# Substitutions in a minibinder for a Hathewaya MBF1-like protein

The target is a putative transcription factor, an MBF1-like protein from Hathewaya.

Target sequence: MDTHEVNYLDNMYNKFDIQKSYTIQNNNTSTSSNRIRQARLSKSLTIKQVSIQTNLTETQLHNIETDKSIPSISTLKKLESVLDKDIWYLGNYDSLEENTLGKRIYKCRLFLGYGRKEFAQILGVGYRSLEKWEKDLITPSKKNMDILKKYINKLHIICRKKL

Starting binder sequence: QESSLEERIIALLASLQDPSHRSKVMRLMRRIDSRMQKEKDASEEERKKEEKEEESILEELMRISEEEQQQ

Here is the predicted structure of the unmutated complex.
Amino acid sequence: MDTHEVNYLDNMYNKFDIQKSYTIQNNNTSTSSNRIRQARLSKSLTIKQVSIQTNLTETQLHNIETDKSIPSISTLKKLESVLDKDIWYLGNYDSLEENTLGKRIYKCRLFLGYGRKEFAQILGVGYRSLEKWEKDLITPSKKNMDILKKYINKLHIICRKKL
Amino acid sequence: QESSLEERIIALLASLQDPSHRSKVMRLMRRIDSRMQKEKDASEEERKKEEKEEESILEELMRISEEEQQQ
């Protein structure tokens, strides 16, 4: 492997440099439920007001804020636009492991805001192939690695904000 | 020599500080990603529709960039 290939592979495996623009200082913001509740409260919105703006039911929102249900990526997309917070923050995706290629693909997809079926369609690959990659059951082909690299590189650029 | 719409979106996301603006541009990026896969099978009508959508996205990016600079 020449030096160019090594540099390219390093970017595929380098930890995402997540710019934490939010204060994560106590246990109140260590879970998705707490982050969503605090984001809603910081905007002075009631559960009813969020329900109207997102078309989520008040019961769904209550369950999400009390850890009775885990918000789907679709739900987080709706909350993102109302609460003005990044999906990765609301979903607590910054706490996800990155120690395998599959976990990195999984984390990358969630940071970008894609459900697995949606992302498979964007990549032009099978849903089950993406599922197996994310679970470390198979390794993507060279062609599919090149496609995945586009999105991993996108996230690296987005995360490496500098003034 | 113009940057592609995708390149403009990525550069803007890297520079935005306001979470509200980042959220809006992230939603636009996801629209672009979804559109790109459809190009392979697009009819002439679909291509014209996608061109108008691209113009709309570019206009929105310009508004967000202007708002950020005025803060």

All structures and effects below are a model's predictions, plausible but not checked by experiment.

Mutant 1. Binder Ile10 to Met in helix 1, with Arg27 to His and Arg30 to Asn in helix 2, lowers predicted affinity. The model cannot place either this mutant or the starting design reliably on the target, so no contacts explain the drop. The starting design is kept.

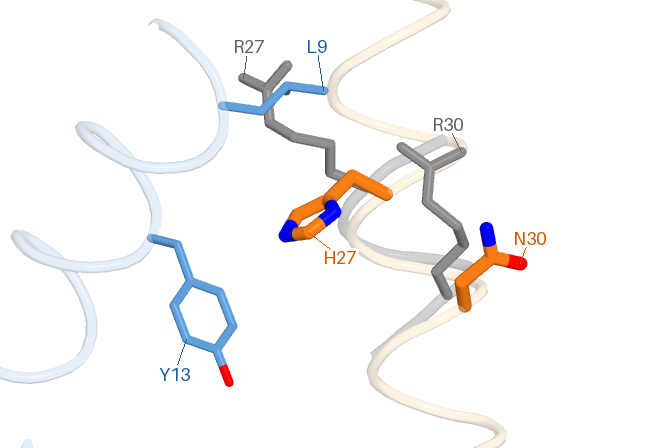
Arg30 to Asn and Arg27 to His near target Leu9 and Tyr13, with the old binder overlaid on the new pose, old side chains gray, new ones orange and target residues blue. In every panel, a dashed line is a polar contact in that particular model; only those that persist from model to model count as bonds in the text.

Mutant 2. With Ala14 to Tyr in helix 1, and Met29 to Trp and Asp33 to Tyr in helix 2, computed binding goes down. The large aromatic rings offer more surface for burial, but the binder's position remains uncertain. None is retained.

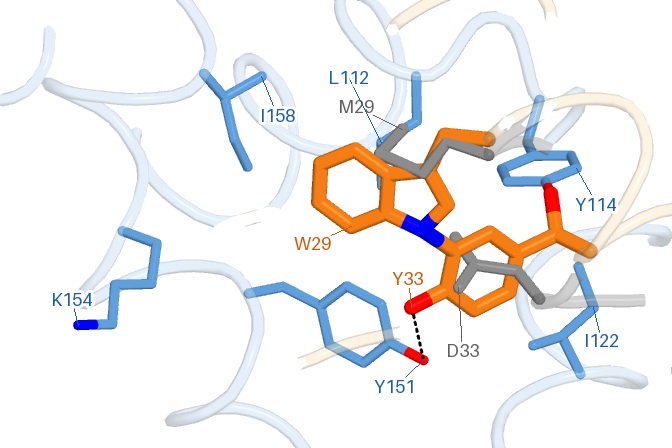
Asp33 to Tyr and Met29 to Trp, with target Leu112, Tyr114, Tyr151 and Lys154.

Mutant 3. Arg22 to Tyr, Ser23 to Tyr and Arg27 to Asn, all in helix 2, weaken the modelled interaction. They remove positive charge from the helix, but without a dependable pose the cause is unclear. The starting design stays.

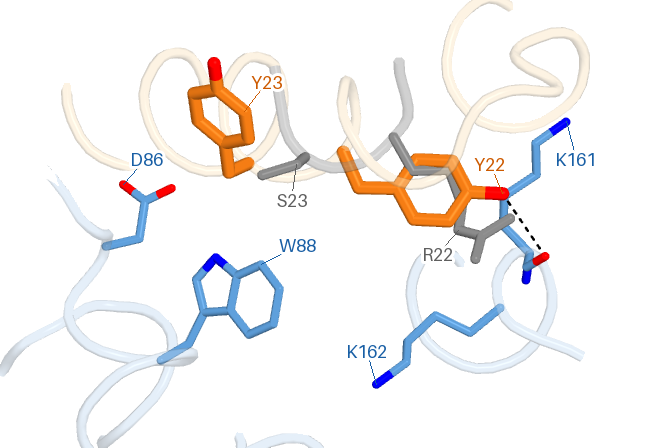
Arg22 to Tyr and Ser23 to Tyr near target Asp86, Trp88 and Lys161, with the old binder overlaid on the new pose.

Mutant 4. Ser15 to Asp in helix 1 and Gln37 to Asp in a loop increase predicted affinity. The binder now takes up a defined position, yet Asp15 makes no lasting contact and Asp37 only grazes target Gln121. The added negative charge may suit the lysine-rich target, though direct contacts do not explain the gain. This becomes the best design so far.

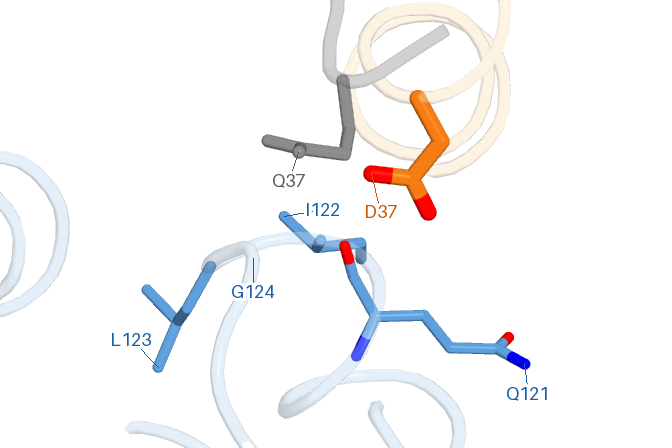
Gln37 to Asp, with target Gln121, Ile122, Leu123 and Gly124.

Mutant 5. Ile10 to Glu in helix 1, Ser20 to Tyr in helix 2 and Asp37 to Thr in the loop make computed binding go down, and the pose becomes uncertain again. Binder Ile10 had rested against target Lys154 and Ile157, and Ser20 against target Asp84. A carboxylate beside Ile157, a bulky ring at position 20 or the loss of Asp37 could each be responsible. Mutant 4 stands.

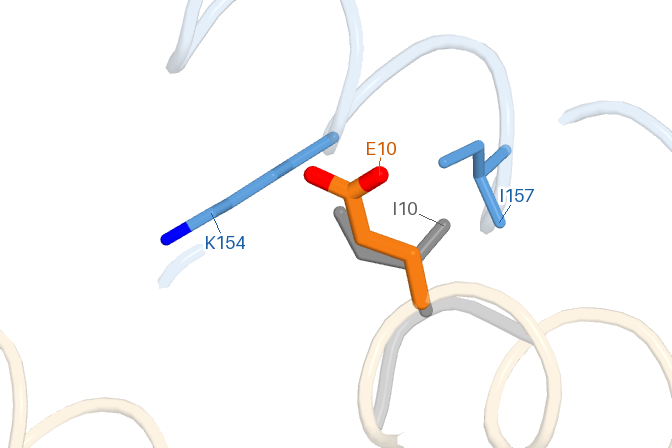
Ile10 to Glu, with target Lys154 and Ile157.

Mutant 6. Ile10 to Leu, made alone, strengthens the modelled interaction. The binder's leucine still lies against target Lys154 but loses the contact with Ile157, so added contacts do not account for the gain. Leucine is just as hydrophobic and fits a helix more readily than β-branched isoleucine, which may help. Leu10 is carried forward.

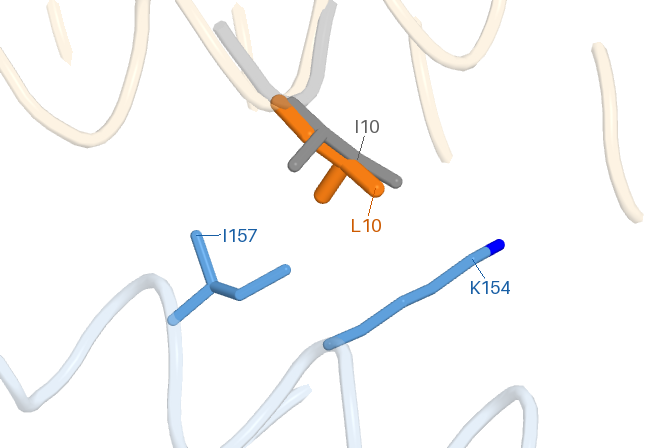
Ile10 to Leu, with target Lys154 and Ile157.

Mutant 7. After Leu13 to Asn in helix 1 and Met36 to Leu in the loop, predicted affinity decreases sharply, leaving no reliable placement. Binder Leu13 had a hydrophobic contact with target Ile158, while Met36 only brushed target Tyr151. A polar amide is a poor partner for isoleucine, making Asn13 the likelier cause, though the pair is not separated. Both are dropped.

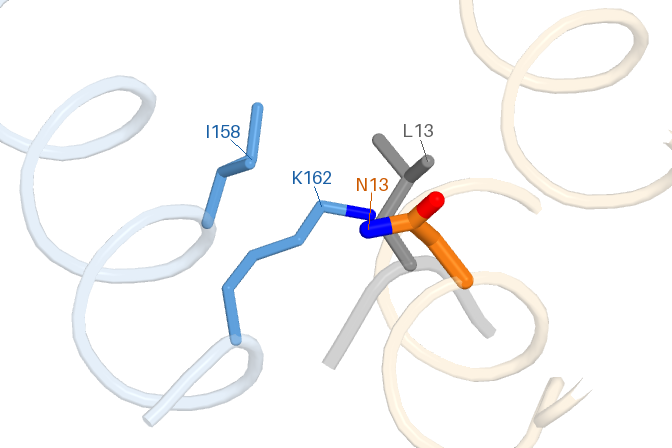
Leu13 to Asn, with target Ile158 and Lys162.

Mutant 8. Ser23 to His in helix 2 leaves computed binding about where it was. The serine scarcely reached target Glu80, Lys85 and Asp86, whereas the histidine rests against these and Asp84 and hydrogen-bonds to Asp86. However, binder Met26 loses contact with target Leu112, and binder Arg30 loses its hydrogen bond to that residue's backbone. Gains and losses appear to cancel, and mutant 6 remains the best design so far.

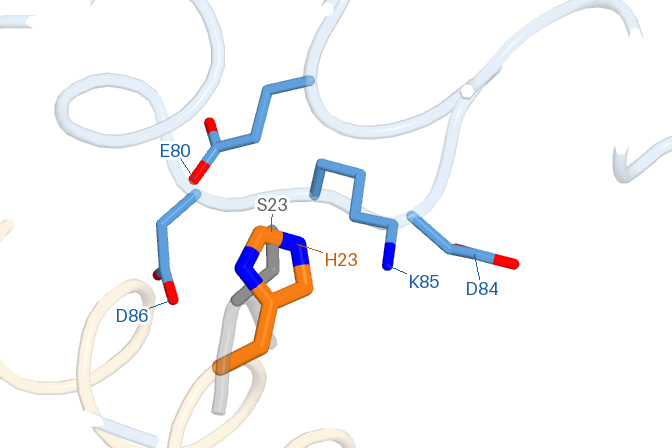
Ser23 to His, with target Glu80, Asp84, Lys85 and Asp86.

Mutant 9. Leu13 to Ile in helix 1 and Arg30 to Trp in helix 2 make the modelled interaction much weaker, with no settled pose. Binder Arg30 had formed a salt bridge with target Glu80, hydrogen-bonded to the Leu112 backbone and lain along Gly113 and Tyr114. Tryptophan cannot supply that charge, and Ile13 may also fit target Ile158 less well than leucine. Neither is kept.

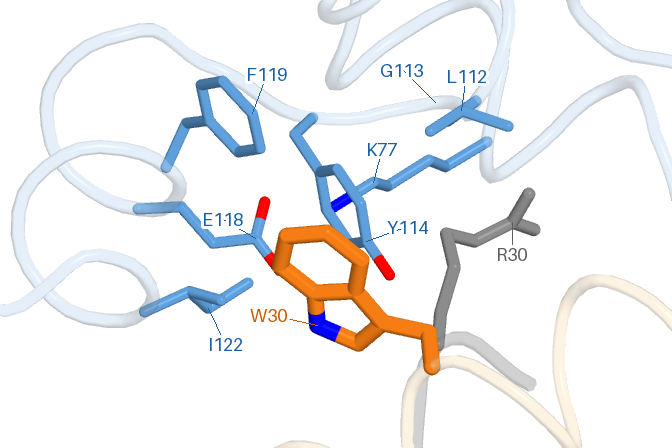
Arg30 to Trp, overlaid on the earlier design's pose, with target Leu112, Gly113, Tyr114 and Glu118.

Mutant 10. Pro19 to Leu and Arg30 to Leu, both in helix 2, send computed binding far down, and the model again cannot place the binder. Pro19 had only skimmed target Asp84, Lys85 and Asp86. Leucine at position 30 offers neither the salt bridge nor the side-chain hydrogen bond of arginine. Together with mutant 9, this suggests that Arg30 is an anchor, although it is not changed alone in either. Mutant 6 stays.

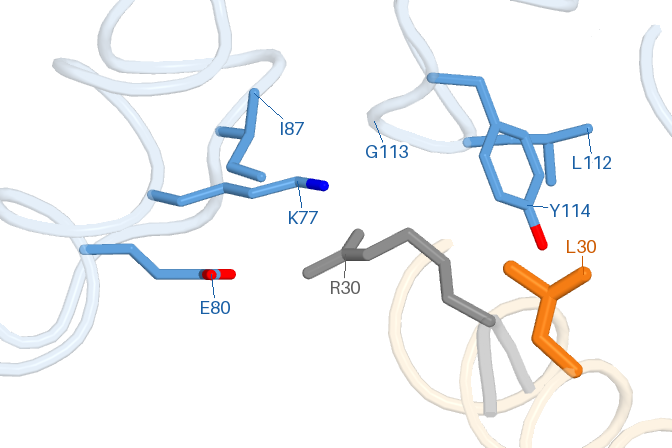
Arg30 to Leu, with target Lys77, Glu80, Leu112 and Tyr114.

Mutant 11. With Arg22 to His and Ser23 to His in helix 2, predicted affinity increases. Position 22 trades a salt bridge with target Asp86 for a hydrogen bond and close contact with it. His23 sits against target Glu80, Asp84, Lys85 and Asp86, this time hydrogen-bonding to Asp84, while binder Arg27 loses touch with Glu80. Since His23 alone changed little, His22 makes the difference in this setting, perhaps because each histidine now has its own aspartate. Both are carried forward.

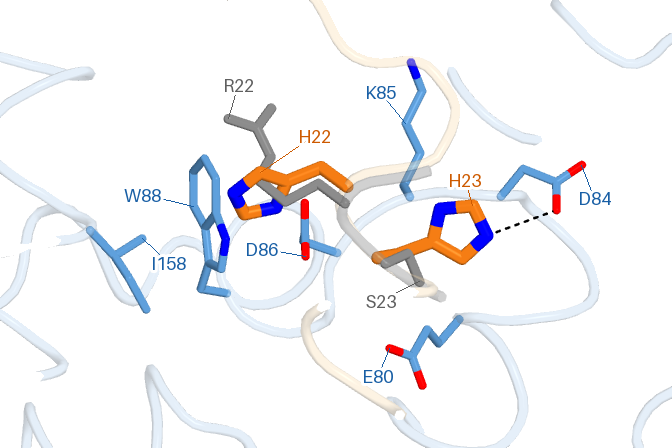
Ser23 to His and Arg22 to His, with target Glu80, Asp84, Lys85 and Asp86.

Mutant 12. Glu2 to Leu near the N terminus, Glu7 to Asn in helix 1 and Asp41 to Asn in a loop make the modelled interaction stronger. None of the old residues held a persistent contact, and neither asparagine does. Leu2, though, lies against target Lys150 and Lys154, whose long carbon chains can accommodate a nonpolar partner. Binder Leu10, Arg27 and Asp33 also gain contacts with target Ile158, Glu80 and Tyr151, respectively. Leu2 is a plausible contributor but is not isolated, and all three enter the best design so far.

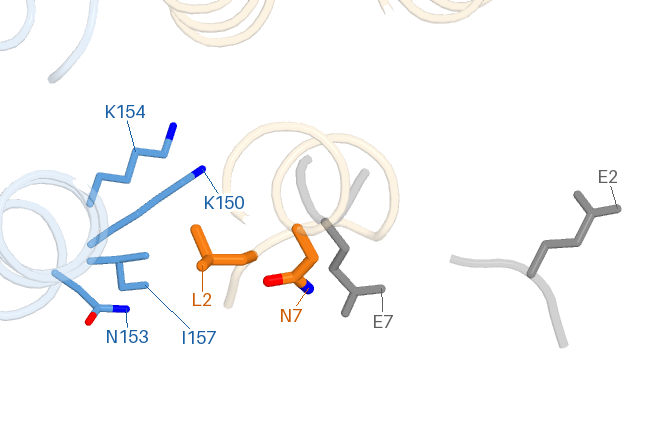
Glu2 to Leu and Glu7 to Asn near target Lys150, Asn153, Lys154 and Ile157, with the old binder overlaid on the new pose.

Mutant 13. Asp33 to Leu and Ser34 to His in helix 2 cause a large decrease in predicted affinity, and the defined pose is lost. Binder Asp33 had hydrogen-bonded to target Tyr114, formed a salt bridge with Lys154 and nestled against Ile122 and Tyr151. Ser34 had only grazed Ile122. Leucine might seem suited to these hydrophobic neighbours, but it can make neither polar interaction. Mutant 12 is kept.

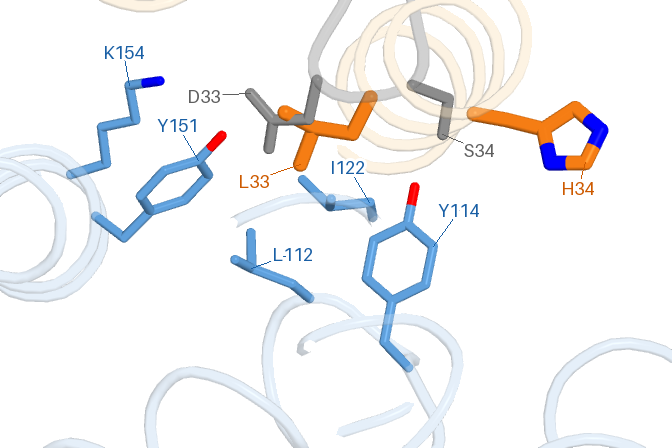
Asp33 to Leu and Ser34 to His, with target Tyr114, Ile122, Tyr151 and Lys154.

Mutant 14. On adding Ser3 to Glu near the N terminus and Leu28 to Lys in helix 2, computed binding goes down steeply. Neither position holds a contact before or after, yet the binder shifts. Its Asn7 meets target Ile157, and its Ala11 backbone and Asp15 bond to target Arg160. Meanwhile binder Leu2 and Glu6 leave target Lys150, and binder Leu13 leaves target Ile158. The effect seems indirect, possibly because Leu28 supports the binder's own fold. Both substitutions are discarded.

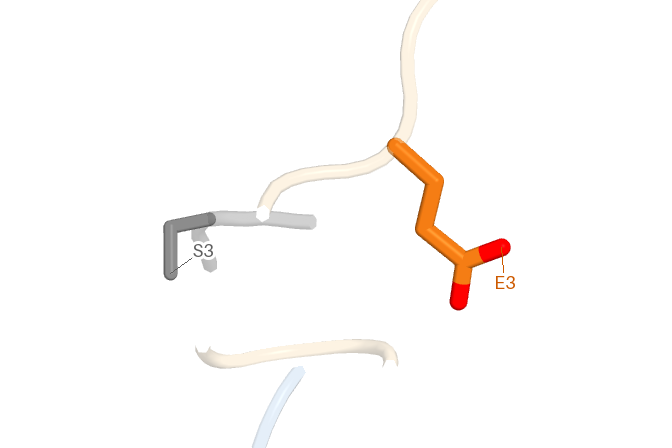
Ser3 to Glu, with the old binder overlaid on the new pose and no target residue close enough to draw.

Mutant 15. Pro19 to Glu and Asp33 to Leu, both in helix 2, weaken the modelled interaction greatly. The binder docks differently, with Glu19 forming a salt bridge to target Lys85 and Leu33 lying against target Phe111, Leu112, Lys154 and Ile158. These contacts apparently fail to replace the original arrangement, in which Asp33 bonded to Tyr114 and Lys154. Leu33, shared with mutant 13, is the main suspect. Mutant 12 stays.

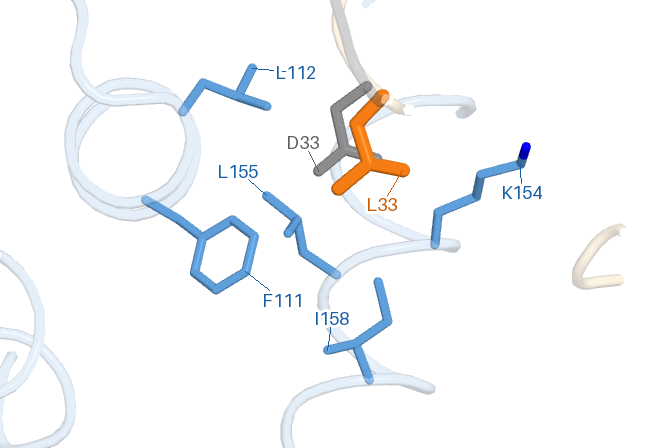
Asp33 to Leu near target Phe111, Leu112, Lys154 and Ile158, with the old binder overlaid on the new pose.

Mutant 16. Predicted affinity decreases markedly with Leu10 to Arg in helix 1 and Asp18 to Asn in a loop, and the placement becomes unreliable. Binder Leu10 had covered target Ile157 and Ile158, while Asp18 had no regular partner. Arginine probably suits this nonpolar patch poorly and may be repelled by nearby target lysines. Neither substitution is retained.

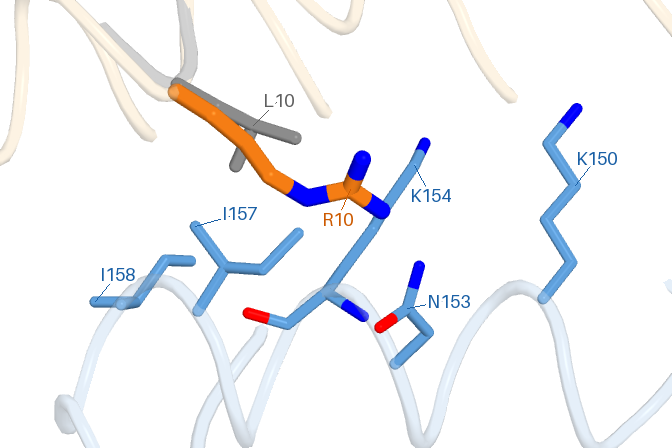
Leu10 to Arg, overlaid on the earlier design's pose, with target Lys150, Lys154, Ile157 and Ile158.

Mutant 17. Ser34 to His, on its own, makes computed binding go down. The histidine gains a hydrogen bond to target Glu118 and fuller contact with Ile122, but binder Leu2 comes away from target Lys150. The larger ring may nudge the binder out of position. This decrease is smaller than in mutant 13, implying that Leu33 added to the loss there. His34 is not kept.

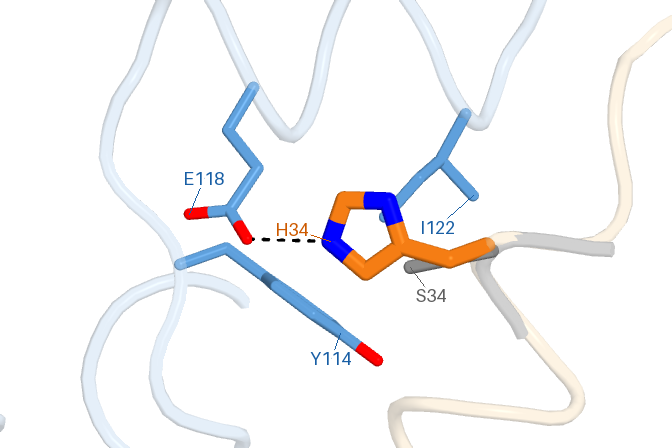
Ser34 to His, with target Tyr114, Glu118 and Ile122.

The best design overall is mutant 12, with a confidently modelled interface and much higher predicted affinity than the start. It carries Glu2 to Leu, Glu7 to Asn, Ile10 to Leu, Ser15 to Asp, Arg22 to His, Ser23 to His, Gln37 to Asp and Asp41 to Asn.

Final binder sequence: QLSSLENRILALLADLQDPSHHHKVMRLMRRIDSRMDKEKNASEEERKKEEKEEESILEELMRISEEEQQQ

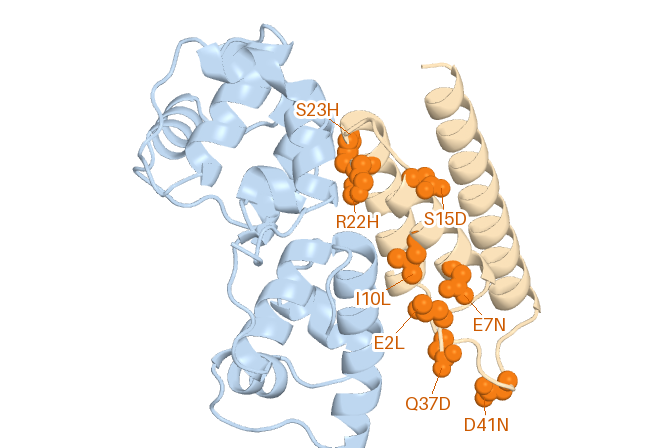
The final complex, with the target pale blue, the binder pale orange and side chains that differ from the start as orange spheres.

For this target, the predictions favor a hydrophobic patch bordered by polar anchors. Binder Leu10, Leu13 and Met26 together cover target Phe111, Leu112, Ile157 and Ile158. Target Lys150 and Lys154 take nonpolar contact from binder Leu2 and salt bridges from Glu6, with Met29 also against Lys154. Helix 2 appears to need arginine at position 30, for target Glu80 and the Leu112 backbone, and aspartate at 33, for target Tyr114 and Lys154. Histidines at 22 and 23 are favored as a pair against target Asp86 and Asp84, flanked by binder Ser20 and Arg27.

The predictions disfavor a bulky histidine at binder position 34. From combined substitutions, they also argue against charge at 10, a polar residue at 13 and hydrophobic replacements at 30 or 33. New contacts that come at the expense of established ones tend not to raise computed binding.